Designing a helical minibinder for a SnoaL-like protein

The surface covered on this target, a SnoaL-like protein from Microbacterium agarici, is mostly loop. One loop presents glycine, alanine and serine, small residues that leave the backbone accessible. Nearby lie an arginine on another loop, a histidine on a strand and a proline on a helix. All structures and binding outcomes here are computational estimates, and none has been measured.

Target sequence: MEINLPSDCGNAPRTIIVGEFVAKWAQGESDAVAEWLADEARWSIVGEGTHLGPRGSREAIPRITAERLDVLSIVAHGRFASCDGYLEAGTTRIAFSHVFRFAGASKSAKVAELRTYLVQTS

Starting binder, 90 residues: MSAEQRRLLRQKKRILRKMRRVARNFERLIERLEGRDEERAREAKKERAELMKYMSEFEAAPDSNMSEGYLNEIEINIAEYEEIIRRLQQ

Co-folded model of the target and the binder:
């Protein structure tokens, strides 16, 4: 998989963590993604459903086997962060956005809430 | 060491003192809540523990990581801990 992250994230730990999370998510690595989810995490796939806890990652990884991930932006403020971008596989292109709420500020703080929007654009 | 780097390190010290003060505020809040509101007491304990981890990470961060953007991020996160204290006091 080709992975393109924004070059202007700096040394901000929250944005680095989001980039790593999204890359593992795009690769379909559900176990790696689950390690970031709090025990009581709520992961909503808007228009589809809500998954609880770390096992929710199994239901929330992309349904396509992406060949390319382009992350356009990563923004963080306090315990919140967001990112957006595209997944591509062959002629299929899916736009995505994730909105995160972390359980705390530390590097070890897990994701408490996650809201994902997916839109197939080709 | 440049003048800008010295300024950033002085700011780091001020921020660490603020974090210690917020941690003490959590301690006082926990003392008031225990025996009266055990759910809020548990939340305050969890948040204080998280703040202590955050403070330890910040204190250990290399001087070369200090930038205006990074320090601003720290200040924003501290403000959220202060807001949690205010919410739990209500």
């Amino acid at each position: 998989m080709e992975i393109n992250l924004p070059s202007d994230c700096g040394n901000a730990p929250r944005t680095i963590i989001v980039g790593e999370f999204v890359a593992k998510w795009a690769q379909g690595e559900s176990d790696a993604v689950a390690e970031w989810l709090a025990d009581e995490a709520r992961w909503s796939i808007v228009g589809e459903g809500t998954h609880l806890g770390p096992r929710g990652s199994r239901e929330a990884i992309p349904r396509i086997t992406a060949e390319r991930l382009d992350v356009l932006s990563i923004v963080a403020h306090g315990r919140f962060a967001s990112c957006d971008g595209y997944l591509e596989a062959g002629t299929t292109r899916i736009a995505f956005s994730h909105v995160f709420r972390f359980a705390g500020a530390s590097k070890s703080a897990k994701v408490a809430e996650l809201r994902t929007y997916l839109v197939q654009t080709s | 060491m440049s003048a800008e780097q010295r300024r950033l390190l002085r700011q780091k010290k001020r921020i660490l003192r603020k974090m210690r003060r917020v941690a003490r505020n959590f301690e006082r809040l926990i003392e008031r809540l225990e025996g009266r509101d055990e759910e809020r007491a548990r939340e305050a304990k969890k948040e204080r523990a998280e703040l202590m981890k955050y403070m330890s990470e910040f204190e250990a961060a290399p001087d070369s990581n200090m930038s205006e953007g990074y320090l601003n991020e720290i200040e924003i996160n501290i403000a959220e801990y202060e807001e949690i204290i205010r919410r739990l006091q209500q």

The binder meets this surface with its second and third helices. Helix 2 runs along the target loop from G104 to K107, helix 3 reaches target P13 and H77, and each offers a glutamate to target R79. Edits always refer to the binder, and each mutant is built on, and compared with, the best design so far.

1. E47Q+Y54F+E73L+Y81M changes both helices. Binder E47 forms a salt bridge with target R79, and E73 grazes the target around P13. Both tyrosines rest on target A105, with Y81 also hydrogen bonding to its backbone. The mutant is predicted to bind far more weakly and is dropped. It has no reliable placement on the target. Losing the salt bridge and the Y81 hydrogen bond may contribute, but the edits cannot be separated.

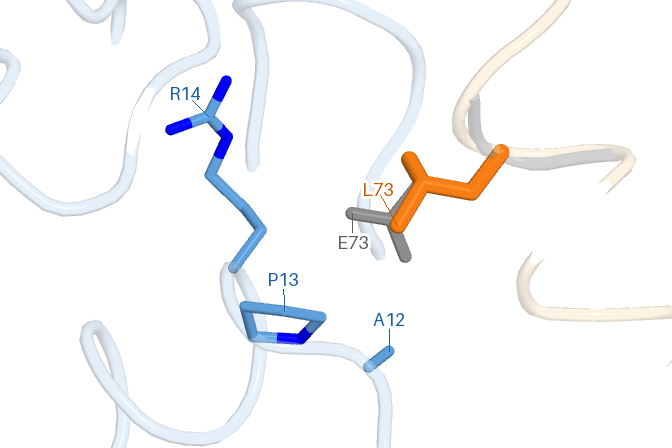
E73L with target A12, P13 and R14, showing the old side chain in gray, the new one in orange and the target residues in blue. Only one of the repeated predictions is pictured each time, with dashes for its possible hydrogen bonds; the text counts only contacts that most of the models share.

2. In K53Q+Y70K+I76N+E80M, binder K53 only skims target S106 and S108, whereas Y70 lies against target P13 and I76 against target H77. Binder E80 engages both the charge and the backbone of target R79. These edits are computed to be highly unfavorable. No dependable binding geometry emerges, plausibly because helix 3 gives up nonpolar packing and a charge pair together.

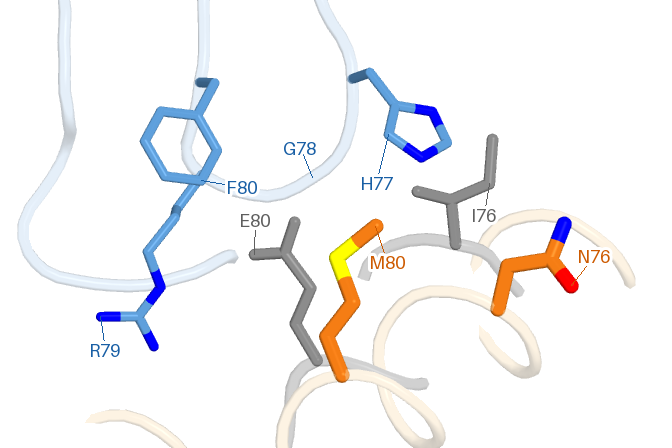
E80M and I76N, shown with target H77, G78, R79 and F80.

3. E57M+E73D+N77D+Y81I alters binder E57, which lies along target S106 and K107 and hydrogen bonds to the K107 backbone. Binder N77 and Y81 both meet target A105, while E73 is peripheral. The combination is predicted to destabilize the complex severely, leaving its arrangement uncertain. Methionine and isoleucine cannot reproduce the hydrogen bonds from E57 and Y81 to the loop, which offers a likely reason.

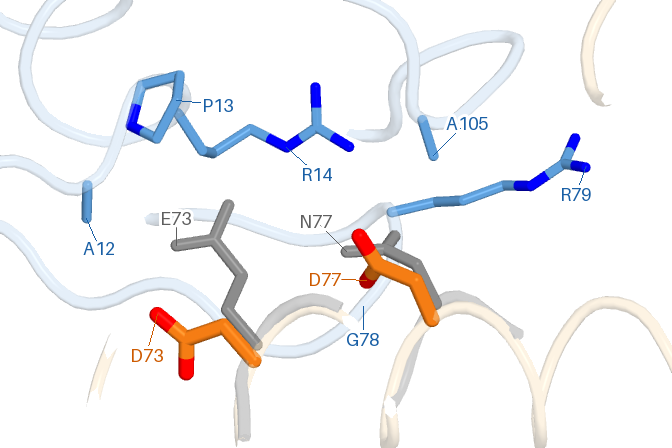
N77D and E73D, with target A12 to R14, G78, R79 and A105.

4. Y54L+E57M+I76K replaces the binder's ring over target A105 and S106, its glutamate at target K107 and its isoleucine on target H77. Much weaker binding is predicted, so the starting design stays. The mutant cannot be placed with confidence. One reading is that helix 2 loses a polar anchor while helix 3 brings a charge to a spot better suited to a nonpolar group.

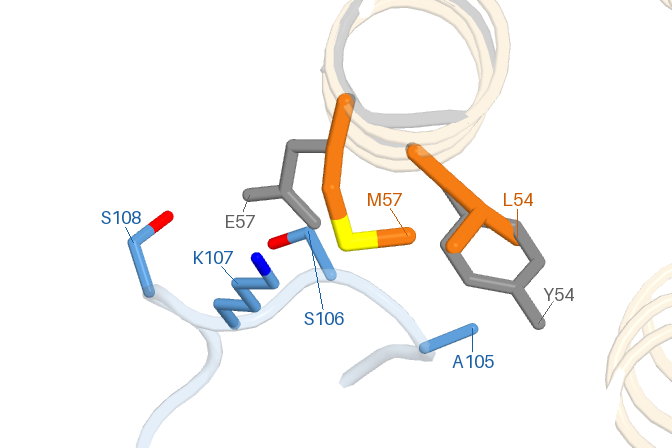
E57M and Y54L, with the target loop from A105 to S108.

5. Y54F+I84V removes a hydroxyl from the binder ring on target A105 and S106, and trims an isoleucine that brushes target R79. The pair is predicted to stabilize the complex and gives the best design so far. F54 keeps the same packing, and V84 makes no lasting contact. The hydroxyl therefore seems dispensable, although the contacts do not explain the gain.

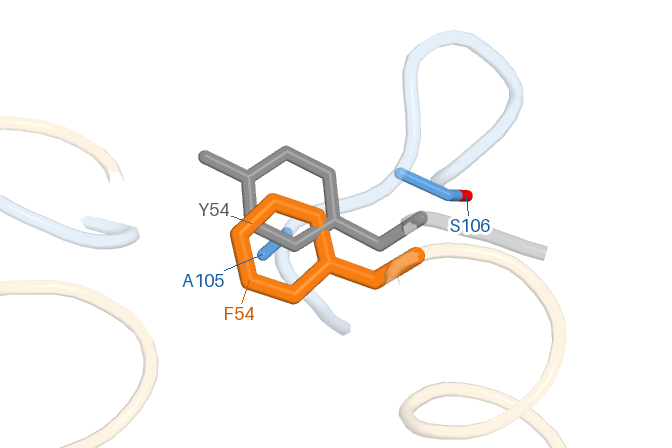
Y54F beside target A105 and S106.

6. E50Y+F54N+E57T+E80Y changes binder E50, which sits on target G104 and hydrogen bonds to S106. It also replaces F54 and E57 along that same target loop, and E80 at target R79. The result is computed to be strongly unfavorable, with no trustworthy structure for the complex. Tyrosines may be too bulky for the sites of these acids, and neither supplies a negative charge.

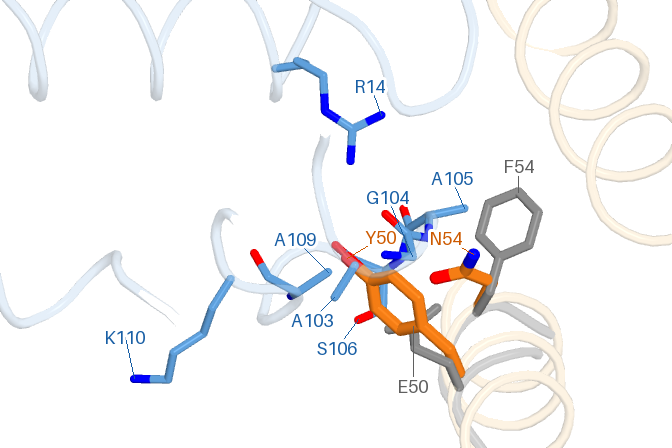
E50Y and F54N, with target residues including A103 to S106 and A109.

7. K53V+E57N is confined to helix 2, where K53 lightly touches target S106 and S108, and E57 holds the backbone of target K107. This mutant is predicted to bind much more weakly, and its position on the target is unresolved. Asparagine can hydrogen bond but may be too short here. Both new residues also favor helices less than those they replace.

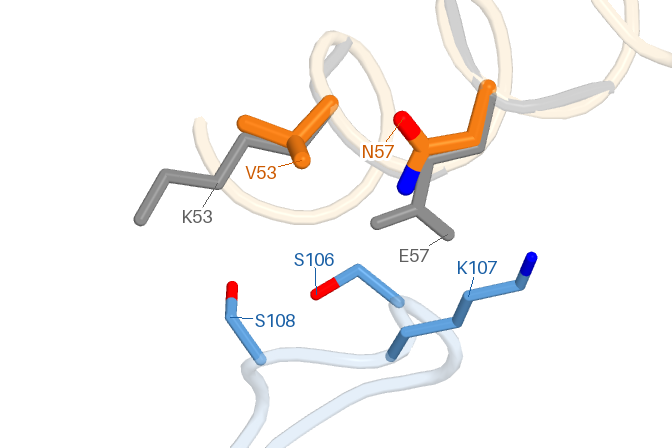
E57N and K53V, with target S106, K107 and S108.

8. In E50D+N65Q+G69D+E73D, only binder E50 starts with steady contacts, at target G104 and S106. The set is computed to be favorable, and all four edits are carried forward. D50 preserves those contacts and adds a hydrogen bond to the backbone of target A105, while the other new residues have no stable partner. A shorter acid may fit the loop more neatly, though its effect is not isolated.

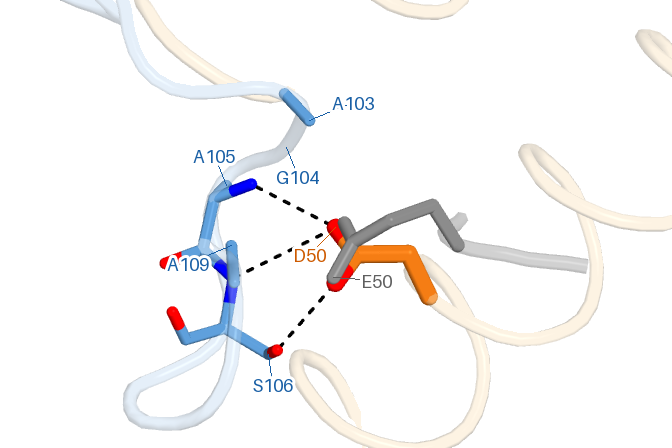
E50D with target A103 to S106 and A109.

9. M19L+K46A pairs an edit in helix 1, away from the interface, with removal of the binder lysine that forms a salt bridge to target E40. Predicted binding is essentially unchanged, and the mutant is not kept. Neither new residue holds on to the target. The bridge seems to be worth little, as is common when water competes for charged groups.

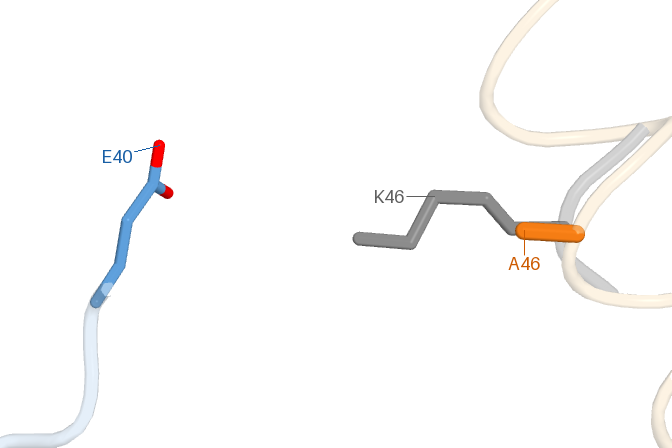
K46A, shown with target E40.

10. K46N+E47R+Y81W edits the binder's partners for target E40, R79 and A105, respectively. It is predicted to destabilize the complex greatly, and no credible bound arrangement is found. Since the K46 bridge appeared expendable in mutant 9, suspicion falls on the other edits. R47 would face target R79 with a like charge, and tryptophan could crowd target A105.

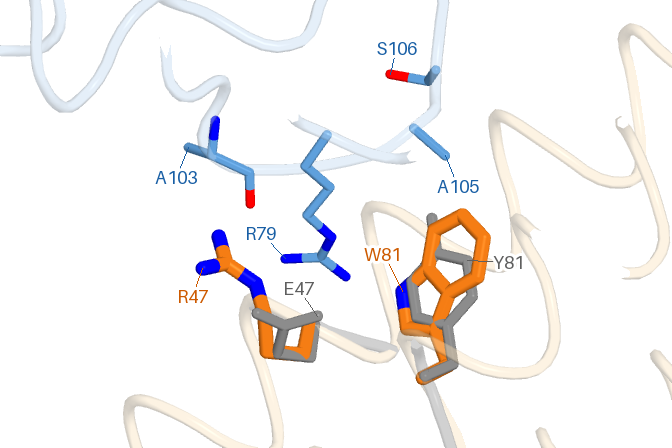
Y81W and E47R, with target R79, A103, A105 and S106.

11. D50R+F54L+E57I+E80D replaces binder D50, F54 and E57 along target G104 to K107, and shortens the acid that reaches target R79 from helix 3. Binding is predicted to be far weaker, with a structure too uncertain to interpret. Backbone NH groups need hydrogen bond acceptors, and neither the arginine nor the isoleucine side chain offers one, which may account for the loss.

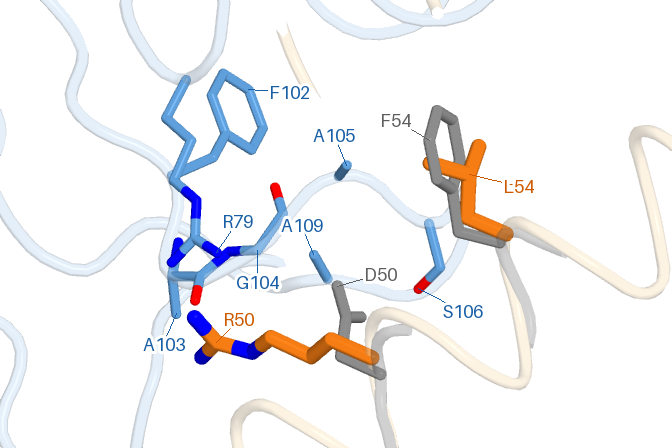
D50R and F54L, with target R79, F102 to S106 and A109.

12. K46A+F54V+V84I removes the bridge to target E40, shrinks the residue on target A105 and S106, and restores isoleucine where valine grazes target R79. The mutant is predicted to bind more tightly and becomes the best design so far. V54 retains the loop packing, I84 stays marginal and A46 has no steady partner. Elsewhere, binder S67, D69 and the Q65 backbone gain hydrogen bonds to target N11. Binder Y81 leaves target A105, and E80 keeps only its salt bridge. The smaller valine may let the binder settle differently, but no single edit can be credited.

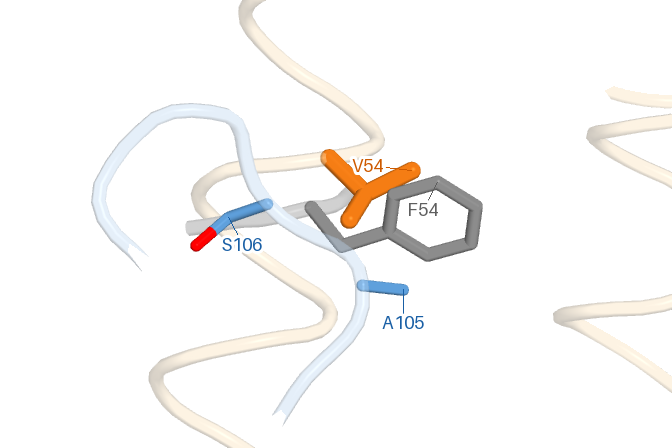
F54V beside target A105 and S106.

13. V54Y+E57Q returns tyrosine to the site where valine meets target A105 and S106, and neutralizes the acid bonded to target K107. The pair is computed to be unfavorable and is set aside. Both new residues keep the local contacts, and binder Y81 regains target A105. However, binder K53 loses its hold on target S106 and S108, and Q65 its bond to target N11. This partial reversal of mutant 12 suggests that size at position 54 affects seating, though the lost charge may also matter.

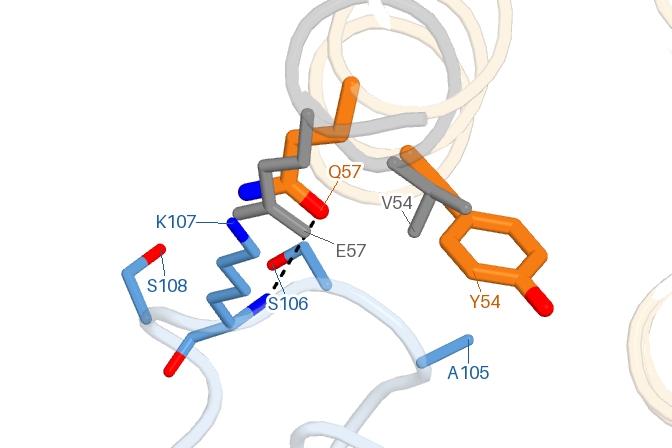
E57Q and V54Y, with target A105 to S108.

14. E47Q+E57D+Q65A changes the binder's helix 2 partners for target R79 and K107, plus the loop residue whose backbone bonds to target N11. Weaker binding is predicted. Q47 trades the salt bridge for hydrogen bonds to target R79 and A103, while D57 scarcely reaches target K107. Binder positions 65, 67 and 69 all lose their bonds to target N11. Reach probably matters at position 57, since aspartate keeps the charge yet misses the backbone.

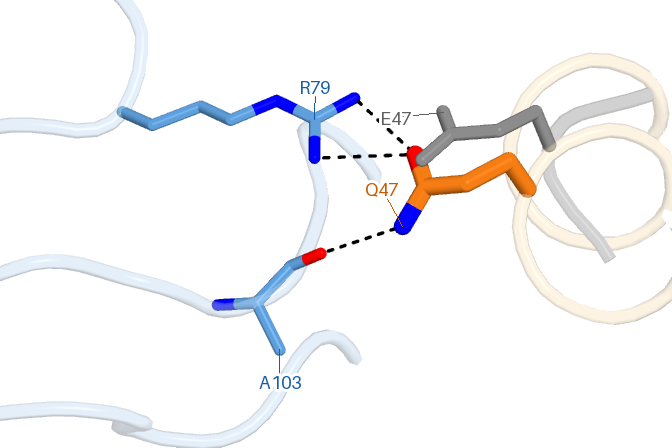
E47Q with target R79 and A103.

15. E47N+K53E+I76P acts on the salt bridge to target R79, the lysine at target S106 and S108, and the packing on target H77. The edits are predicted to destabilize the complex greatly. E53 and P76 keep their predecessors' contacts, and N47 hydrogen bonds to target R79, but binder D69 loses its bonds to target N11 and A12. Beyond the missing charge pair, proline may distort helix 3, a cost that contacts alone would not reveal.

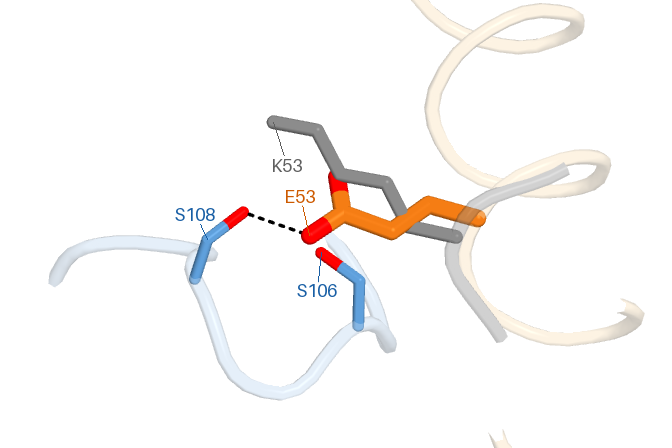
K53E with target S106 and S108.

16. K53Y+E57A exchanges the binder side chains that hydrogen bond to target S108 and the K107 backbone. This is computed to be very unfavorable. Y53 merely brushes target S106, A57 has no stable contact, and the binder shifts, losing its bonds to target N11. The grip on one loop apparently helps position the binder against another.

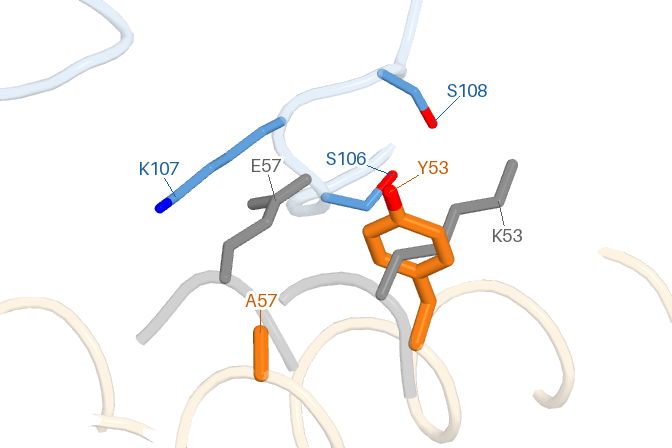
K53Y and E57A, with target S106, K107 and S108.

17. D69H+Y70F+N77F+E80T runs along helix 3. Binder D69 bonds to the backbone of target N11 and A12, Y70 covers target P13, N77 rests on target A105, and E80 pairs with target R79. The mutant is predicted to bind far more weakly and is discarded. It has no reliable placement, perhaps because two interacting acids disappear while a large ring enters a close-fitting site at position 77.

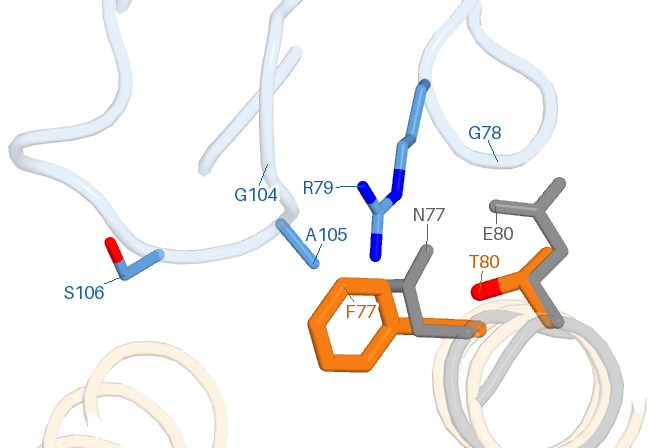
N77F and E80T, with target G78, R79 and G104 to S106.

The best design overall is mutant 12, which differs from the start by K46A+E50D+Y54V+N65Q+G69D+E73D. It is predicted to bind far more tightly than the starting design, and its interface is modelled with confidence.

Final sequence: MSAEQRRLLRQKKRILRKMRRVARNFERLIERLEGRDEERAREAKAERADLMKVMSEFEAAPDSQMSEDYLNDIEINIAEYEEIIRRLQQ

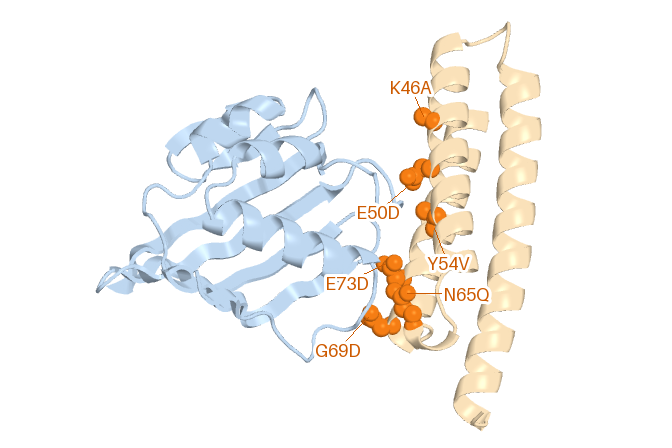
The final complex, with the target in pale blue, the binder in pale orange and the side chains that differ from the start as orange spheres.

The predictions favor a binder that offers hydrogen bond acceptors to this target's exposed loop backbone. Along target G104 to S108, that means a short acid at binder position 50 and the longer glutamate at 57, with a compact nonpolar residue at 54 and K53 alongside. Every mutant that replaces E57 is computed to be unfavorable, although each also carries other edits.

Target R79 is best served, in these models, by glutamates at binder positions 47 and 80. Binder Y70, D73, I76 and N77 supply packing on target P13, A12, H77 and A105, respectively. Small polar side chains at binder 67 and 69, together with the backbone at 65, extend the interface to target N11. The salt bridge to target E40 appears optional.

The predictions argue against positive charge at binder 47 or 50, shorter or nonpolar residues at 57, large rings at 50, 77 or 80, and proline within helix 3. Because these edits come in groups, each warning is an inference from the pattern across mutants.